Interviewer: How does a small helical binder grip a surface that mixes greasy patches with charged and polar side chains? That is the problem at this site on an oxidoreductase from a Gammaproteobacteria bacterium.

The target: MRLITTVNGYPERQEIDSIWSGYDEPLRLDDEAPRSKAASSLQIEADALPDAFQPHLETTRLILLHLPVFTDGRPYSLAAMLRQHYRYGGEIRIFGDVRAAQLDHLHRCGINSFVLKEDQDAASALDQIGYFSKWYQPNISA

The starting binder: SESPEEILYRIEEVYEEIAEAAAGDEDIIYEAFELFMEAIMEDDPEALREILEELREILEELEAQ

Here is the predicted structure of the unmutated complex.
């Protein structure tokens, strides 16, 4: 799997073995019996309500969002809410139908970590992020 | 009056209808995306209502074709 990140202020590419690479296995809010509070990673589904995820935001260093299809607006709105309303400062990582052409849109919502769909060209994705970061860098983190 | 969050929810609903109705026309989808991205960054309810009306106009044009 190819991961692109901007967490260090510039685009970086990595090969990874899991969508939560660099962190512990995530707590999933769609589970009936949530895991221990010791987990430092959280996976939030597009239909999750703030009451479900808000208690975890102070301790979570990674939030995982799922993009089922690239036209689904819910993960974009959720990322923006996390940055603007909740002032979440950790890494927000998106996976699923993550296309190189959509990285600019995802980045503008406050997402700074991208697991590319397997058929995407990582070099094109890096170029697109690098180009828009040069001309457009809104700071929407706390 | 509606909160910015309630208006944004309606915007998201209309955006999803446009994505469905456009049937893979990337030009129309990108137009709607730009409005949707603008709405995500907006806190003013009046500006959000204007964006909602622009999206509704796009959807009406799609449905008239």
């Amino acid at each position: 799997m190819r991961l692109i990140t901007t967490v260090n202020g510039y685009p970086e590419r990595q090969e990874i073995d899991s969508i939560w690479s660099g962190y512990d296995e995530p707590l999933r809010l769609d589970d009936e019996a949530p895991r221990s509070k010791a987990a430092s990673s959280l996976q939030i589904e597009a239909d999750a309500l703030p009451d479900a995820f808000q208690p975890h935001l102070e301790t979570t260093r990674l939030i995982l969002l799922h993009l089922p299809v690239f036209t689904d607006g819910r993960p974009y709105s959720l990322a923006a809410m996390l940055r603007q309303h909740y002032r979440y400062g950790g890494e927000i990582r998106i996976f699923g139908d993550v296309r190189a052409a959509q990285l600019d849109h995802l980045h503008r919502c406050g997402i700074n970590s991208f697991v590319l769909k397997e058929d995407q060209d990582a070099a094109s994705a890096l170029d697109q992020i690098g180009y828009f970061s040069k001309w457009y860098q809104p700071n929407i983190s706390a | 009056s509606e909160s910015p969050e309630e208006i944004l929810y309606r915007i998201e609903e209309v955006y999803e209808e446009i994505a469905e109705a456009a049937a893979g026309d990337e030009d129309i989808i990108y137009e709607a995306f730009e409005l949707f991205m603008e709405a995500i960054m907006e806190d003013d309810p009046e500006a959000l209502r204007e964006i909602l009306e622009e999206l509704r106009e796009i959807l009406e044009e799609l449905e008239a074709q």

Designer: The binder faces it with two helices. On helix 2, F33, M37 and I40 lie against target Y76, while E34 pairs with target R108. On helix 1, A19 touches target T71 and E16 sits near target D72. Every structure and shift in binding here is computed, not measured. Residues we mention above position 65 are the target's, and the rest are the binder's.

Interviewer: Taking the start as our incumbent, how does E5D+E34H compare in affinity?

Designer: It is predicted to fall short, with no reliable binding arrangement. E34 has a salt bridge to target R108 and a hydrogen bond to H105, and histidine lacks its negative charge. That may be the cost, although E5, which grazes H85, is shortened too.

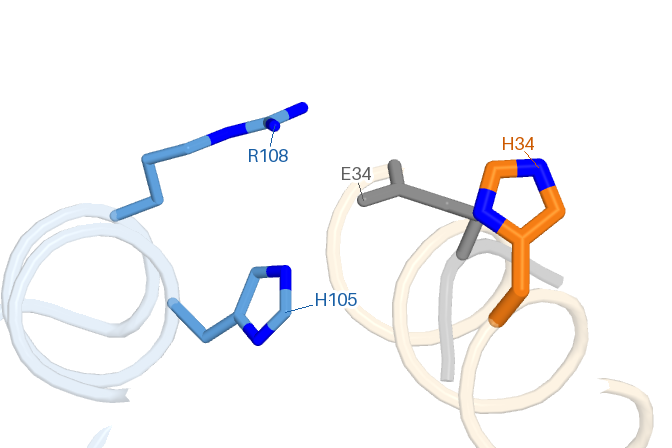
E34H beside target H105 and R108, with the old side chain gray, the new one orange and target residues blue. The close-ups each come from a single predicted structure, whose polar contacts are dashed; the description keeps to bonds found in a majority of the models.

Interviewer: Would E12Y+F33N be a step backward?

Designer: Yes, modelled binding worsens, and the placement becomes uncertain. The F33 ring rests on target Y76 and H105, a surface that small, polar asparagine would cover poorly. Tyrosine also adds bulk where E12 brushes R74 and S77, so either change could be responsible.

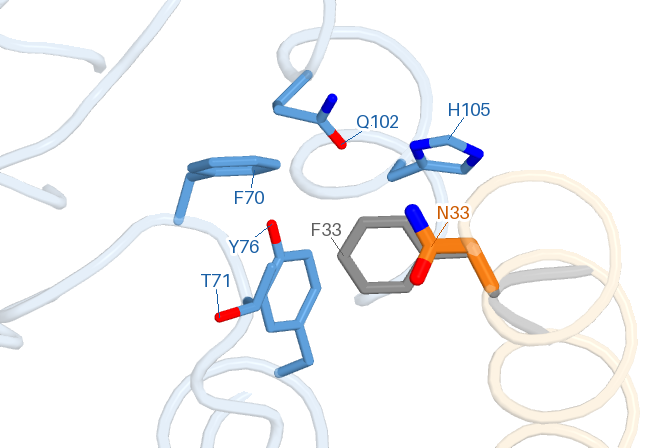
F33N overlaid on the incumbent's pose, near target Y76, Q102 and H105.

Interviewer: Does Y15F+F36V improve binding, or is it a liability?

Designer: It's a predicted liability, with no dependable pose. Y15 lightly touches target T71 and G73 and loses its hydroxyl. F36 lies over G73, where the lack of a side chain leaves room for a ring. Valine may not reach far enough to fill that space.

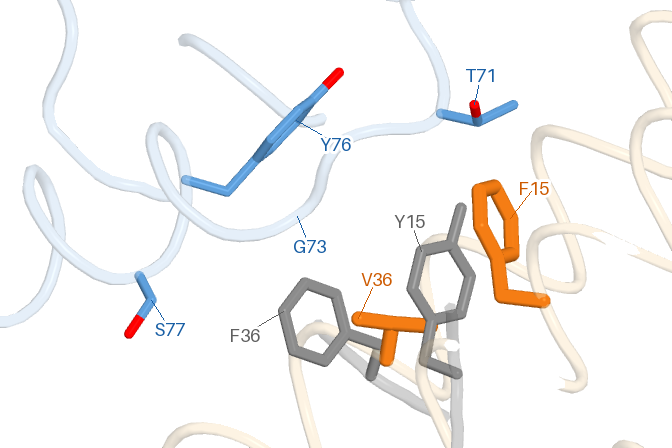
Y15F and F36V with target T71, G73, Y76 and S77.

Interviewer: How does I29Y+F36H measure up to the incumbent?

Designer: Its expected affinity is lower, and its docking is unresolved. Histidine keeps a ring over target G73, but a smaller, more polar one, while tyrosine enlarges the side chain against T71. Poorer packing at either spot is plausible.

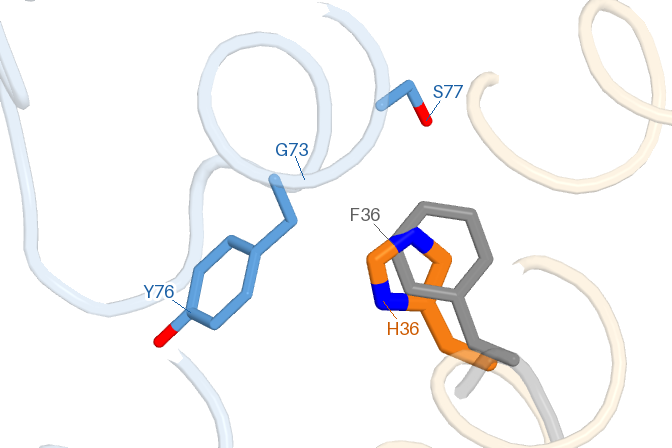
F36H near target G73, Y76 and S77.

Interviewer: Is E12D+E16P+M41F a setback?

Designer: Yes, predicted binding weakens, and no convincing pose emerges. Proline removes the acid near target D72 but tends to break helices, making it my suspect. I can't separate it from the shorter acid near R74 or the ring replacing M41 against R108.

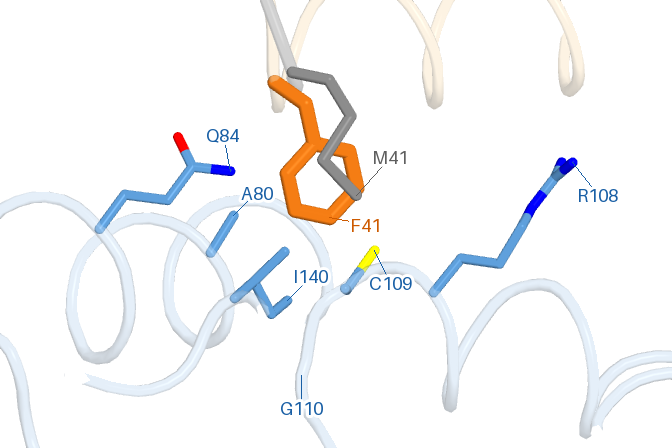
M41F overlaid on the incumbent's pose, near target Q84, R108 and C109.

Interviewer: Does E16Y+A19K+I40W help or hurt?

Designer: It hurts in the prediction, leaving the binder's position unclear. Each new side chain is larger: tyrosine near target D72, lysine where alanine meets T71, and tryptophan where isoleucine fits against Y76, S77 and A80. Crowding is a reasonable guess.

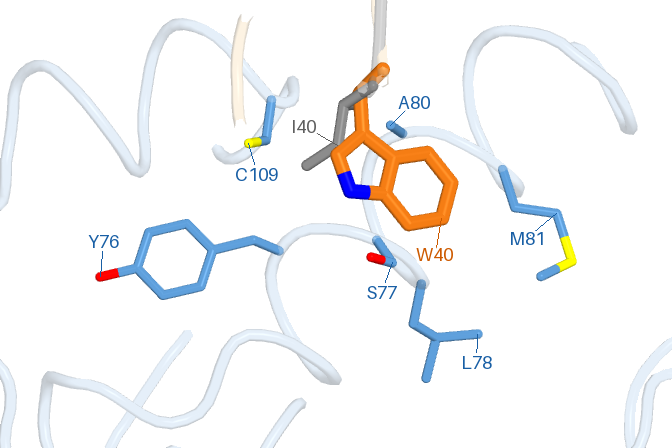
I40W overlaid on the incumbent's pose, near target Y76, S77 and A80.

Interviewer: How does E16V alone compare?

Designer: It falls short in computed affinity, without a trustworthy pose. Valine eliminates the like-charge pairing with target D72, so removing that charge is evidently not enough. Its short, branched side chain may suit the helix poorly and offer the neighboring loop little.

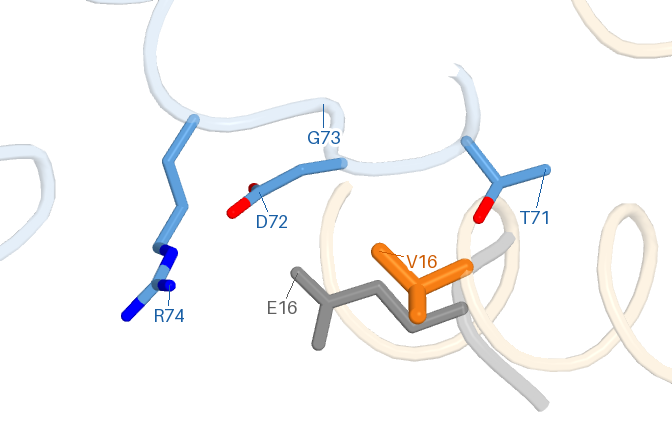
E16V facing target T71, D72, G73 and R74.

Interviewer: Would E16M be a step backward?

Designer: No, it is a large predicted step forward, and it becomes the incumbent. Where glutamate puts a negative charge beside target D72, methionine settles against D72 and R74. I infer that it both relieves repulsion and has the flexible reach to make contacts that valine cannot.

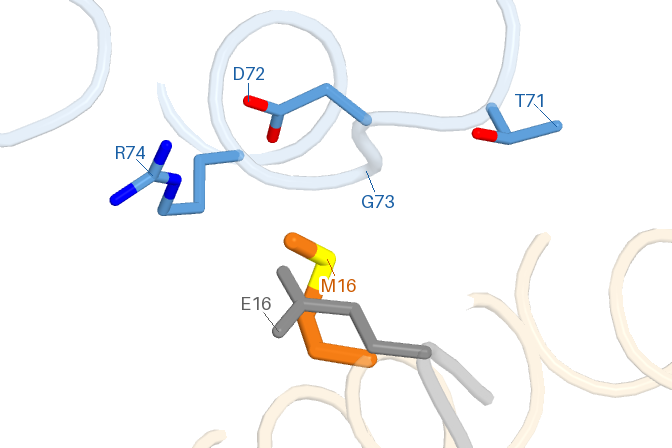
E16M facing target T71, D72, G73 and R74.

Interviewer: Does adding E5M+I40L improve binding, or is it a liability?

Designer: It improves modelled binding, and both changes carry forward. E5 has no lasting contact in the incumbent, whereas M5 reaches target M81 and H85, adding nonpolar packing. Position 40 keeps Y76, trades C109 for S77 and gains a backbone hydrogen bond with Q84. Binder F36 now meets Y76 too. The fit seems closer, but neither change can claim sole credit.

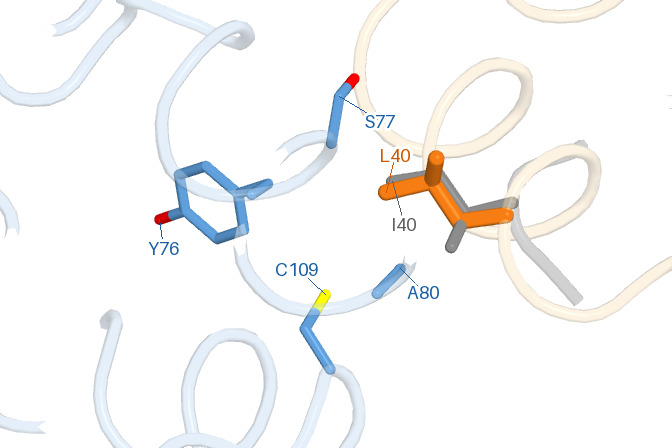
I40L among target Y76, S77, A80 and C109.

Interviewer: Where does E12K stand against this incumbent?

Designer: Far below it in predicted affinity. E12 now lies against target R74 and hydrogen-bonds to S77. Lysine still touches both, but loses that bond and brings a positive charge up to the arginine. Repulsion probably contributes to the drop.

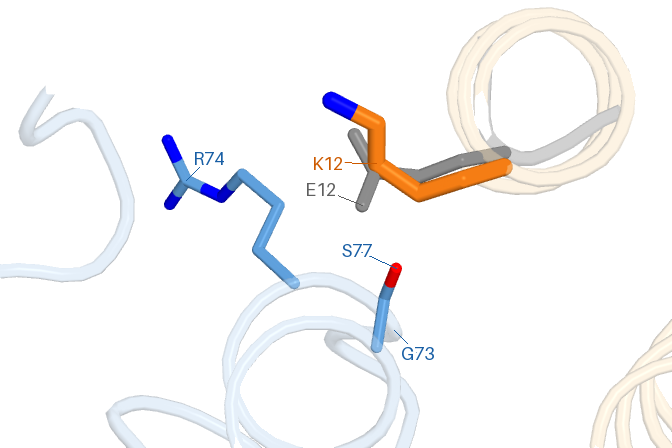
E12K with target G73, R74 and S77.

Interviewer: Would E12V+M16N+M41F lose ground?

Designer: No, it gains in the prediction and takes over as incumbent. N16 replaces methionine's packing on target D72 with hydrogen bonds to D72 and the G73 backbone, which suits an uncharged amide. V12 keeps the R74 contact without the S77 bond, so that bond seems dispensable here. F41 retains C109 and lets go of R108. The gain belongs to the changes as a set.

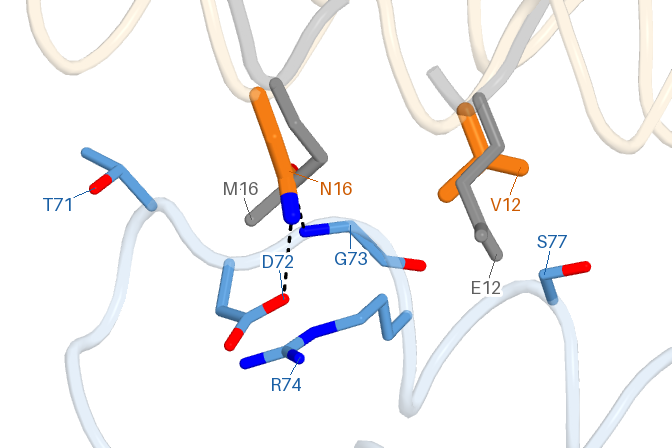
M16N and E12V with target D72, G73, R74 and S77.

Interviewer: Is Y9F an improvement or a liability?

Designer: Neither; it's computed to be neutral, so Y9 stays. Neither ring holds a consistent contact with the target, which suggests the hydroxyl has little to contribute there.

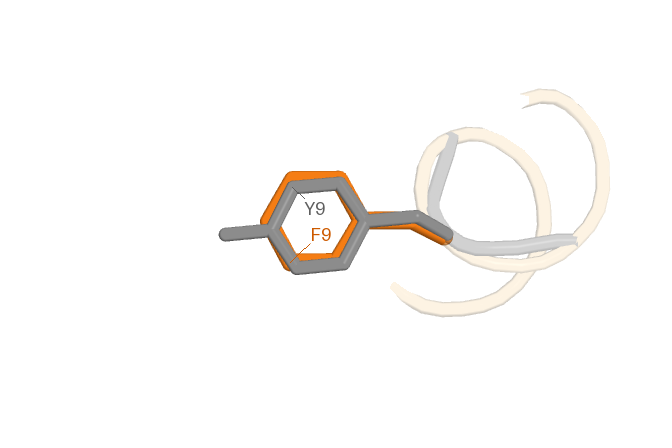
Y9F, with no target residue near enough to draw.

Interviewer: How does R10K+G24D+E60A compare?

Designer: It closely matches the incumbent's predicted affinity and isn't kept. These positions lie in helix 1, a loop and helix 3, respectively. None engages the target steadily before or after, which probably explains why the altered charges matter so little.

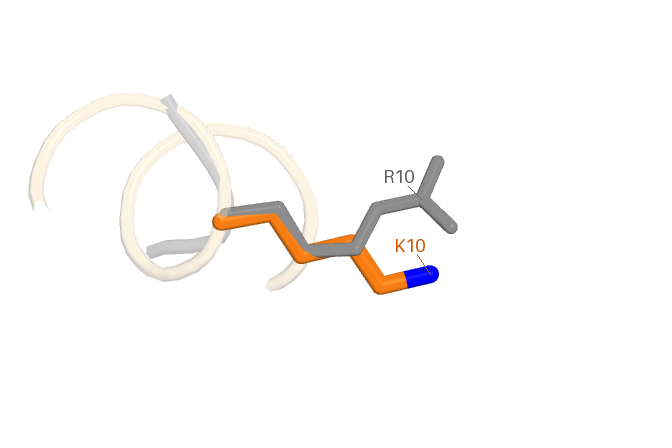
R10K, with no target residue within drawing range.

Interviewer: Would E17D+E53Q be a step backward?

Designer: No, more like standing still in modelled binding, so the incumbent holds. The shortened acid in helix 1 and the neutralized one in helix 3 both remain without a stable target partner. Binder Y9 picks up a contact with target M81, to no evident benefit.

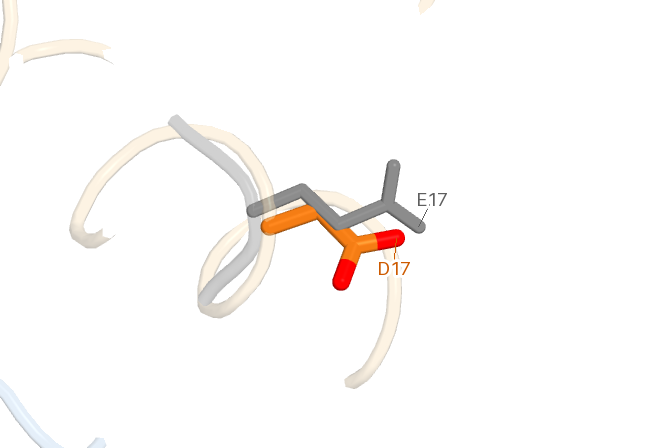
E17D, with no target residue close enough to show.

Interviewer: Does V12L+Y15R+F36P strengthen binding or weaken it?

Designer: It weakens predicted binding greatly, and no credible pose remains. In the incumbent, Y15 covers target T71 and G73 and hydrogen-bonds to the T71 backbone. Arginine removes that ring and adds positive charge not far from R74. Proline takes away the F36 ring on G73 and Y76 and may kink helix 2. Leucine adds bulk against R74, but the blame can't be apportioned.

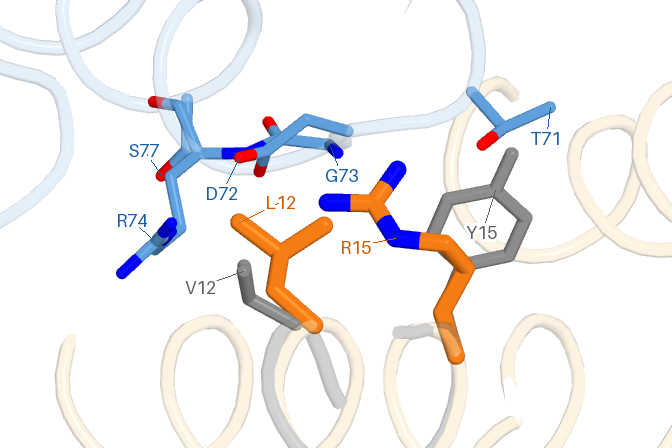
Y15R and V12L overlaid on the incumbent's pose, near target T71, G73 and R74.

Interviewer: How does V12T+F33H+L40F fare against the incumbent?

Designer: It falls short in expected affinity, and the binder shifts on the target. T12 keeps R74, touches G73 and hydrogen-bonds to S77. H33 keeps Y76 but swaps packing on H105 for a hydrogen bond. F40 adds A80 and C109 while losing the backbone bond with Q84, and binder Y9 reaches M81. The new contacts don't explain a loss, though burying polar groups or accommodating the larger ring might.

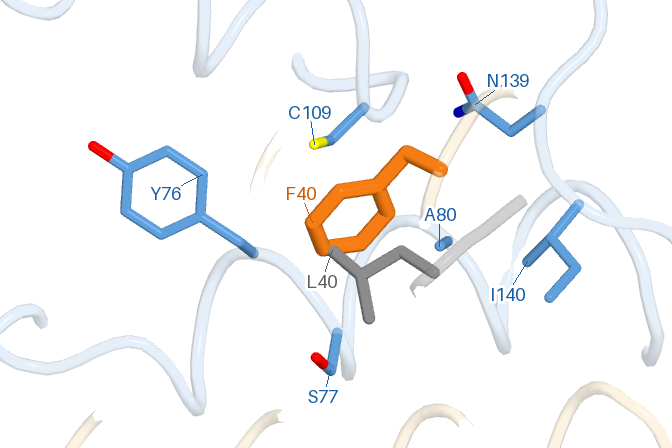
L40F among target Y76, S77, A80 and C109.

Interviewer: Which design is best overall?

Designer: The one carrying E5M+E12V+E16N+I40L+M41F relative to the start. It is predicted to bind far better than the starting binder, with a confidently modelled interface.

Its sequence: SESPMEILYRIVEVYNEIAEAAAGDEDIIYEAFELFMEALFEDDPEALREILEELREILEELEAQ

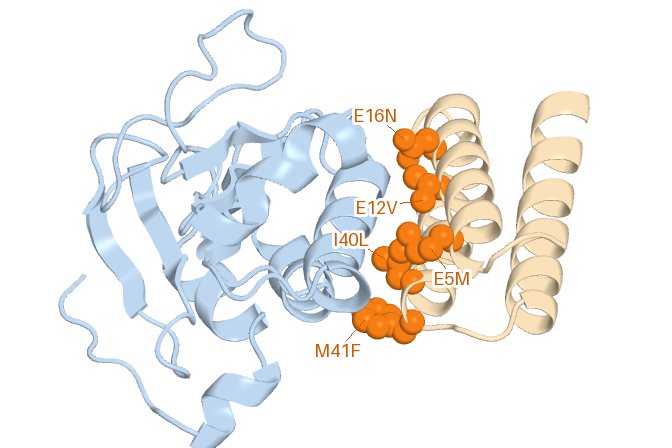
The final complex, with the target pale blue, the binder pale orange and side chains that differ from the start as orange spheres.

Interviewer: What does this target want from a binder?

Designer: The predictions favor a nonpolar face on helix 2. F33, F36, M37 and L40 gather around target Y76, with F33 and M37 also covering H105, and M37 and F41 meeting C109. Designs that replace the phenylalanine at 33 or 36, or put a ring at 40, all do worse, though always with other changes present.

On helix 1, they favor methionine at 5 against target M81, a compact, uncharged residue at 12 against R74, and tyrosine at 15 over T71 and G73. The clearest preference is at 16, for a neutral side chain that engages D72, by packing as methionine does or by hydrogen bonding as asparagine does.

They argue against glutamate or valine at 16, lysine at 12 and, less directly, proline within either contact helix. Changes at positions that stay clear of the target offer little predicted gain.